Substitutions at the interface of a nanobody with an ester cyclase

The target is an ester cyclase from Sphingomonadaceae, possibly a single domain of it, with the sequence: MSAPALAGPAENSETGKRVFLEKMGQGRFDRLDEIYGPGFVAHGVDRSYTLDEDNASGKEWRRAVPDLKVEVLRTVAEGDFVAVYWHASGTNSVAAAGLPGLGGKAAMDGMTFFRFENGRIVEEWSVMDIATMMRQLAPPPKP

The binder is a nanobody with the starting sequence: QVQLQESGGGLVQAGGSLRLSCAASGNPDAHDVLGWYRQAPGKEREFVAAIIDEDRTLYADSVKGRFTISRDNAKNTVYLQMNSLKPEDTAVYYCASLIVRYWGQGTQVTVSS

The two are predicted to dock like this:
């Protein structure tokens, strides 16, 4: 087995896309050492999360939305950073991830920013429009 | 850092009423999506109600027509008015912020027959 080539921005971009297409989109949590590096931190609004905590959250989202579909719409890579613009959609048929599980269809866009070391993700920042998704699950009041 | 504090639980007879409160402290976002969840012994936590905007609410089918969620943004407080209570409503009730993804400590509601 040859040593892996040094990862550049294009290879980092492909690795970042695997988070959305493989881990979240296909439920592939078995190859995470190919994606994430040591000391990984996901930055939340009030605190940071370990890889184990981030994975548990991802599994809860997939449980809430068993037909989850995730698309990568754009990527930008420069230096050690990759930004991913993604779209997620599906049917919330299970009460999990804080969602009601009442069969509503919903979608949201998100932006995720990754920092890489040695071809692996070591930091993550994300924004996603959860409020718009929740409004799709809660119909407007009748006139 | 935002904290959620539930109150208003207790013991009540079937057919009775309780009003739960969830006070948000710290630096709360007035546009947050707040919800109530409950967990009975031996069961998974289940969704009860959520308020997204002043006019948008969502209820579990099991409580629709009996429970009303409301919000007072001036007090950063969400209420759950629970009427026509049944023994099946017995659970620990949790308030949650769906945007910041945290939970309160829970308040016990016990409905006796």

Numbering is sequential along each chain and follows no antibody scheme. The target site combines a largely hydrophobic helix (I130, A131, M134, R135, L137), the proline-rich stretch after it, loops around V45 and G98, and a helical segment bearing R63. All structures and binding effects here are computational predictions that only experiments could confirm. Each mutant is compared with its parent, the best design so far, and only improvements are carried forward.

1. The first mutant combines L58Y, Y59R, L98F and R101G. Binder L58 rests against target P100, L102, L137 and A138, and Y59 grazes target L102. Binder L98 meets target G98 and M134, and R101 hydrogen-bonds to target S57. Once these substitutions are made, the predicted interaction is severely undermined. No reliable pose emerges, and the individual effects cannot be separated.

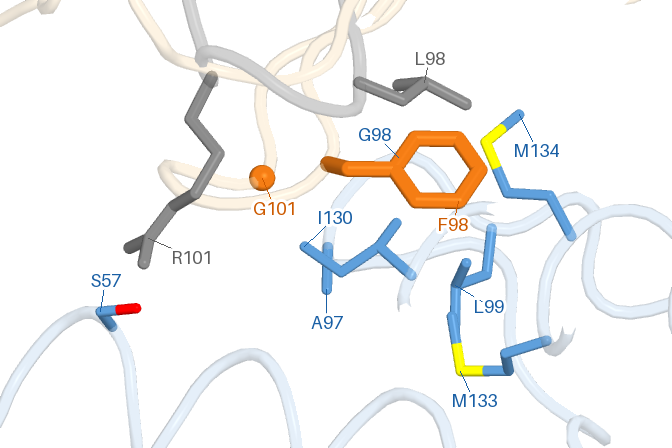
L98F and R101G near target S57, G98 and M134, with old side chains gray, new ones orange and target residues blue. Here and below, any dashes link polar atoms that lie close in one sampled model; the text counts only contacts that most of the models share.

2. H31L, E54D, R56P and V100T come together. Binder H31 and E54 lack lasting contacts, R56 lies against target R135 and P140, and V100 against target V45. The mutant looks like neither a better nor a worse predicted binder than the parent. The pose shifts, P56 disengages, and T100 grazes target D46 and Y49. A new salt bridge from binder D55 to target R135 may compensate.

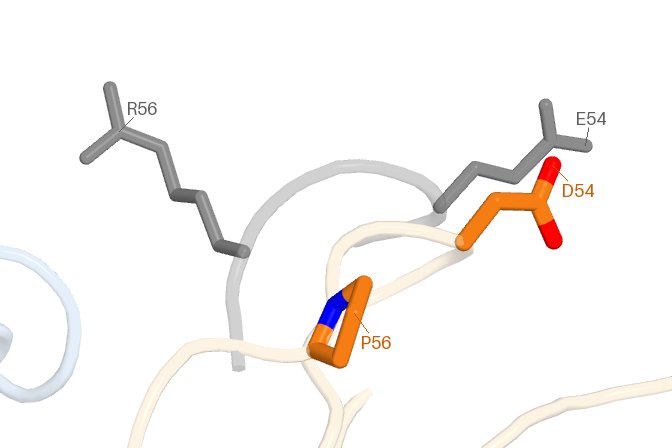
R56P and E54D, with the old binder superposed on the new pose.

3. I52L alters a CDR2 residue lying against target M134 and R135. It is expected to lower affinity. The pose is uncertain, but because leucine and isoleucine are isomers, side-chain shape probably matters here.

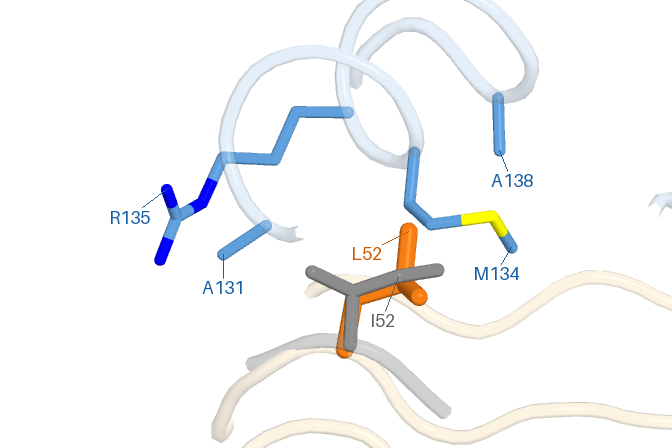
I52L beside target M134 and R135.

4. L58K replaces the leucine among target P100, L102, L137 and A138. In this binder, it sharply reduces predicted binding. No dependable pose results, plausibly because a charge is costly to bury in this nonpolar patch.

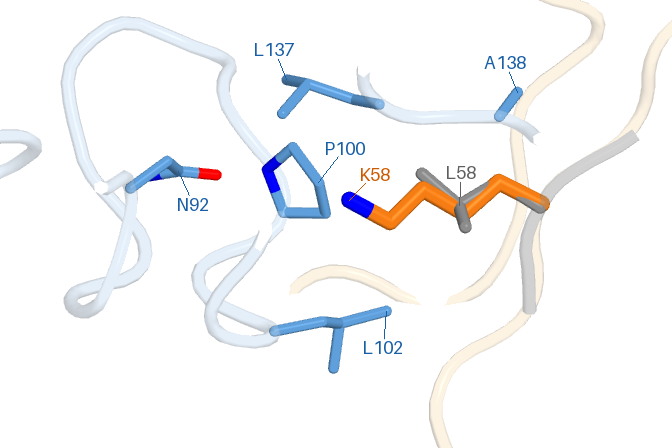
L58K on the parent's pose, near target P100, L102 and L137.

5. V33G removes a CDR1 side chain that meets target A131 and M134. Predicted binding goes down. Glycine keeps no lasting contact, and binder V100 leaves target V45, suggesting that lost hydrophobic packing is responsible.

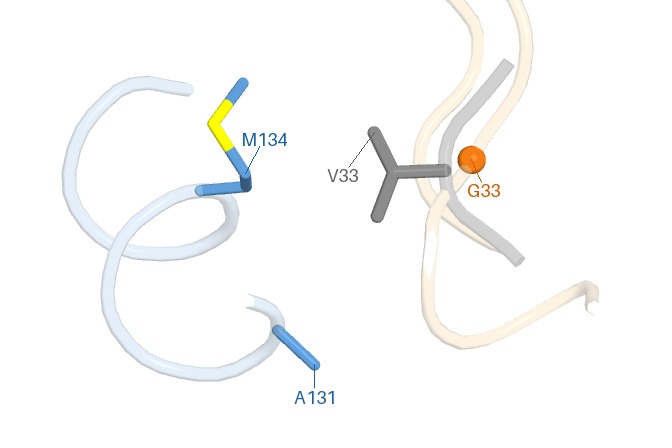
V33G beside target A131 and M134.

6. L98N puts a polar residue where CDR3 meets target G98 and M134. Once it is made, the modelled interaction is strengthened, and this mutant becomes the parent. N98 only grazes target I130 and binder V100 leaves target V45, but binder I99 now settles against target G98, I130 and M134. The benefit therefore seems indirect, arising from the neighbour's packing.

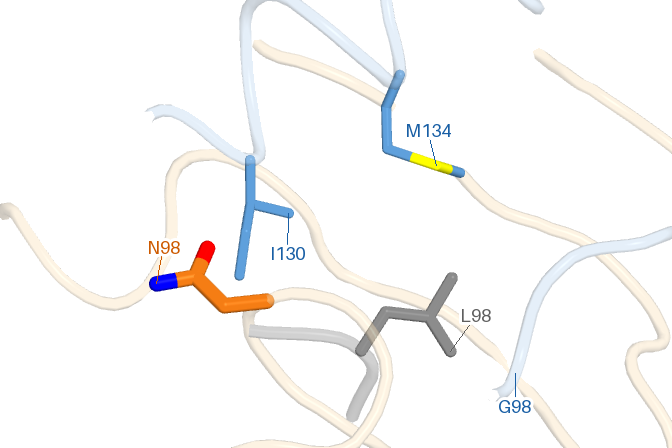
L98N among target G98, I130 and M134.

7. V33M, I52W, R56I and L58P change the face presented to the helix. Binder V33 and I52 both meet target M134, R56 meets target R135 and P141, and L58 meets target P100, L137 and A138. The mutant looks like a far worse predicted binder than the parent. Its placement is unresolved; added bulk and proline's backbone constraint are both possible causes.

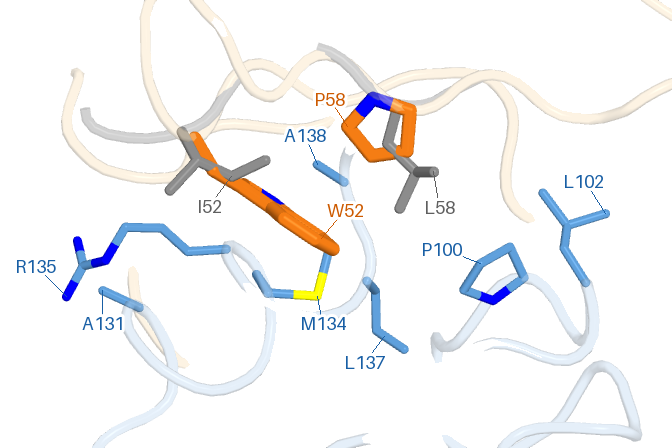
I52W and L58P on the parent's pose, near target P100, M134 and L137.

8. I52Y, D53E, R101Y and Y102V span two loops. Binder I52 meets target M134, D53 forms a salt bridge with target R135, R101 grazes target V45, and Y102 covers target V45 and D46. The set is expected to lower affinity greatly. Without a trustworthy pose, contacts cannot explain the loss.

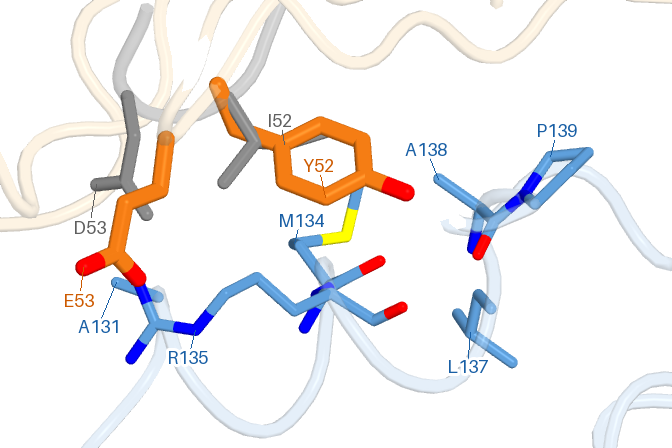
I52Y and D53E on the parent's pose, near target M134 and R135.

9. D32F, I52L, R101K and Y102K follow. Binder D32 grazes target A131, I52 meets target M134, and the other two adjoin the target's V45 loop. In this binder, the combination strongly reduces computed binding and leaves the pose undetermined. I52L, unfavorable alone in the earlier parent, may contribute.

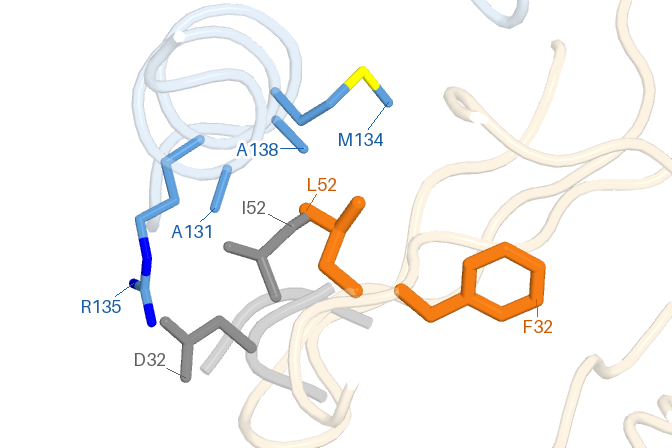
I52L and D32F near target A131, M134 and R135.

10. D53E, R56T and R101G accompany the reversion N98L. Binder D53 and R56 engage target R135, while N98 and R101 lightly touch target I130 and V45, respectively. Predicted binding goes down steeply, with no credible pose. Undoing L98N and disturbing the partners of target R135 could both matter.

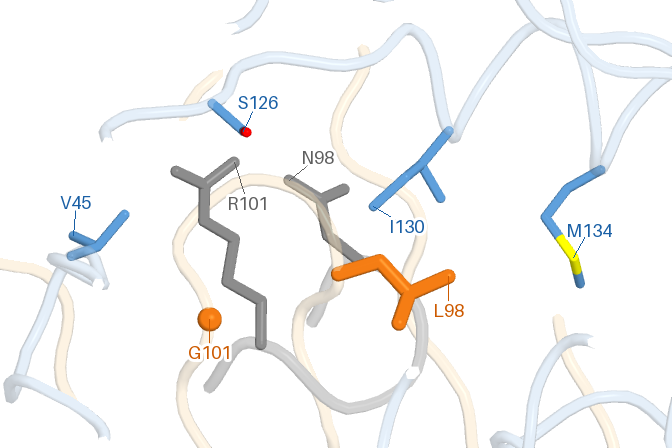
N98L and R101G on the parent's pose, near target V45, I130 and M134.

11. I52V shortens the side chain against target M134. Once it is made, the predicted interaction is undermined. V52 reaches target M134 and R135, but the pose shifts and binder I99 loses target G98, I130 and M134. That loss probably outweighs gains such as a hydrogen bond from binder N98 to the target G98 backbone.

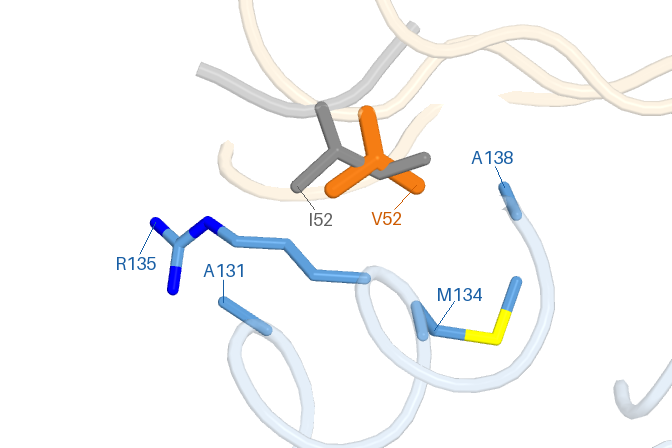
I52V beside target M134 and R135.

12. A50K lengthens a residue that just reaches target M134. The mutant looks like a much worse predicted binder than the parent. It cannot be placed reliably; there may be no room for a long, charged side chain beside the methionine.

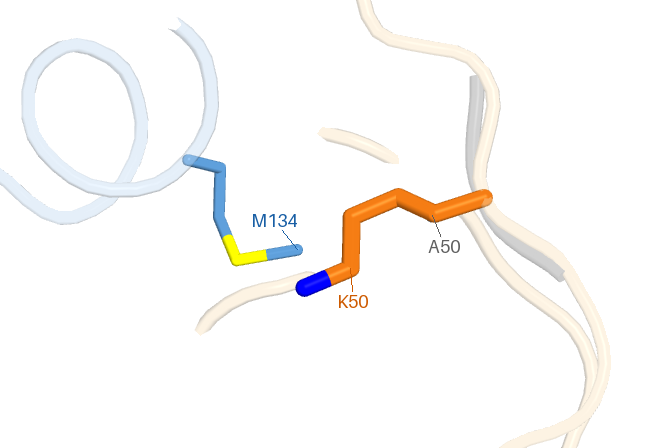
A50K on the parent's pose, beside target M134.

13. D32G, Y59E, N98K and R101Y replace residues that lightly touch target A131, L102, I130 and V45, respectively. Together they are expected to lower affinity greatly. No clear pose is available to explain this, although every substitution changes a charge.

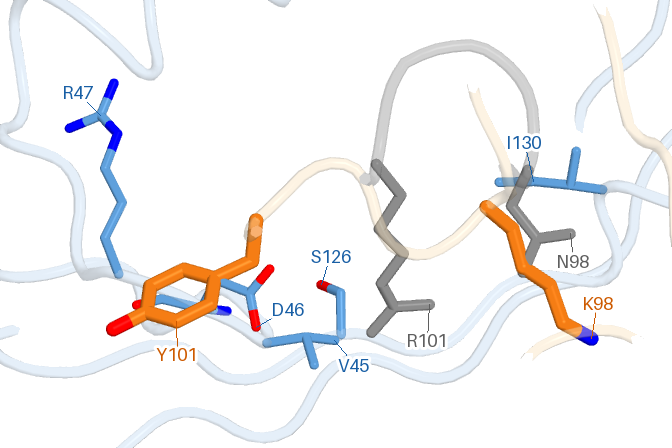
R101Y and N98K on the parent's pose, near target V45, D46 and I130.

14. T57Y enlarges a residue that skims target A138 and P139. In this binder, it reduces predicted binding. Tyrosine makes the same marginal contacts, so these do not explain the decline.

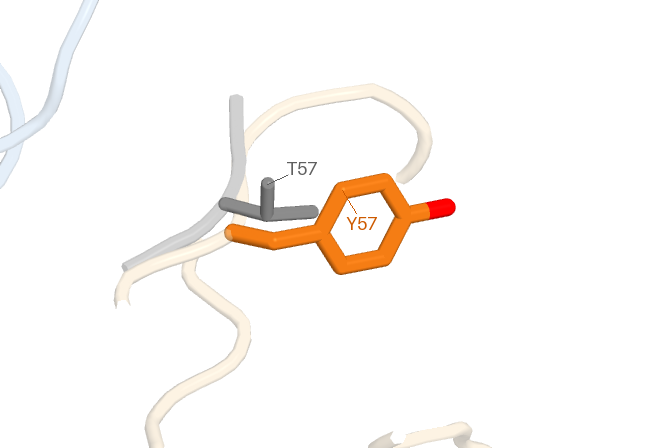
T57Y, with no target residue near enough to draw.

15. R101K keeps the charge of a residue grazing target V45. Computed binding goes down. Lysine brushes target V45 and Y49, a difference too small to supply a reason.

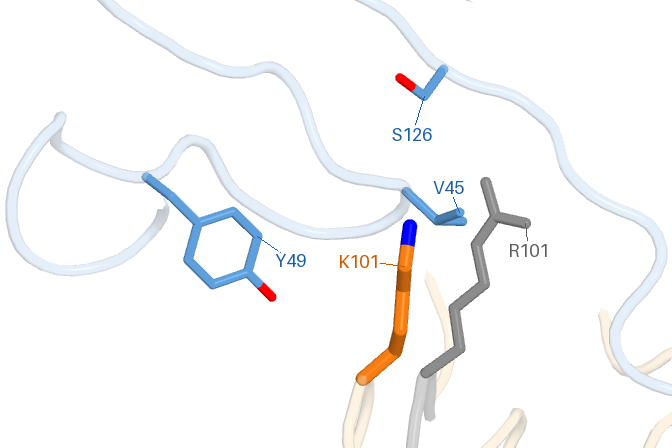
R101K near target V45, Y49 and S126.

16. T57W places an indole where threonine skims target A138 and P139. Once it is made, the modelled interaction is weakened. W57 only brushes target P139 and the pose shifts, separating binder I99 from target G98 and M134, and binder Y102 from target V45. The ring appears to add little to offset those losses.

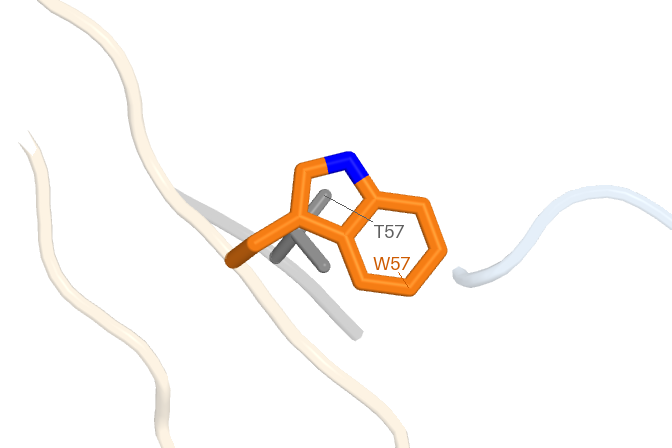
T57W, with no target residue near enough to draw.

17. I52V, E54D, I99L and R101Q are combined. Binder I52 meets target M134, E54 has no lasting contact, I99 meets target G98, I130 and M134, and R101 grazes target V45. The mutant looks like a far better predicted binder and becomes the parent. Binder L99 keeps the isoleucine's partners and adds target W61 and L99, while Q101 settles against target V45. Target R135 gains packing from binder V52 and a salt bridge from binder D32. Binder R56 hydrogen-bonds to the target A138 backbone, although it leaves target P141 and binder L58 leaves target P100. Fuller hydrophobic burial is a plausible explanation, but no single substitution can be credited, and I52V alone was unfavorable.

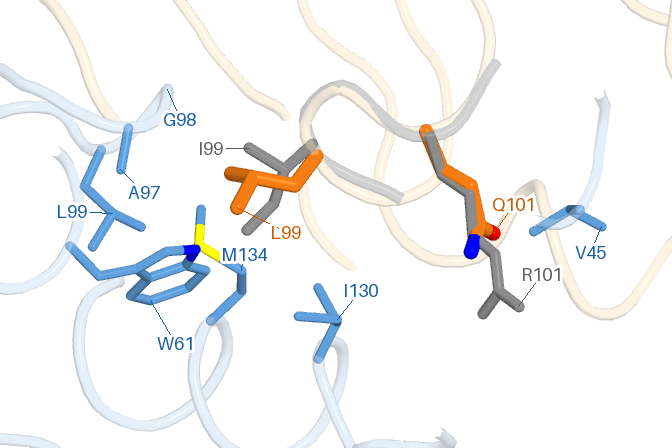
I99L and R101Q among target V45, W61, I130 and M134.

18. L99N replaces the binder leucine lying among target W61, G98, L99, I130 and M134. It is expected to lower affinity greatly. Asparagine retains only target I130, suggesting that an amide of similar size cannot replace a hydrocarbon in this pocket.

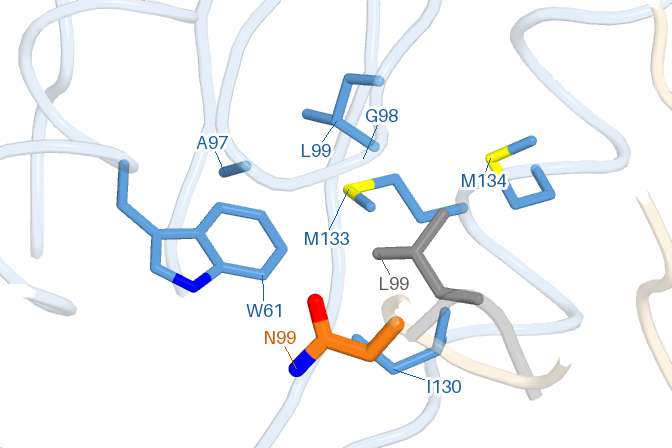
L99N among target W61, G98, I130 and M134.

The best design overall is mutant 17, which carries I52V, E54D, L98N, I99L and R101Q. Its interface is modelled confidently, and it is predicted to bind far better than the starting nanobody. Its sequence is: QVQLQESGGGLVQAGGSLRLSCAASGNPDAHDVLGWYRQAPGKEREFVAAIVDDDRTLYADSVKGRFTISRDNAKNTVYLQMNSLKPEDTAVYYCASNLVQYWGQGTQVTVSS

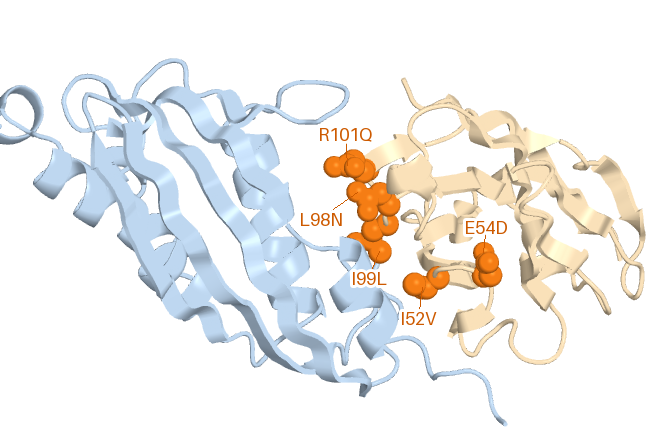
The final complex, with the target pale blue, the binder pale orange and side chains that differ from the start as orange spheres.

The predictions favor a hydrophobic core around target I130 and M134, supplied by binder L99 and V33, with asparagine preferred to leucine at binder position 98. Binder position 52 suits a compact β-branched residue, isoleucine or valine depending on the accompanying substitutions, and position 58 suits leucine against target L137 and A138. Around this core, binder D32 and D53 pair with target R135, R56 hydrogen-bonds to the nearby target backbone, and Q101 and Y102 cover target V45. Framework residues Y37, E44 and F47 engage target G98, R63 and P100, respectively, though alternatives there are untested. In the binder, the predictions disfavor lysine at 50, 58 or 101, leucine at 52, tyrosine or tryptophan at 57, glycine at 33, and asparagine at 99.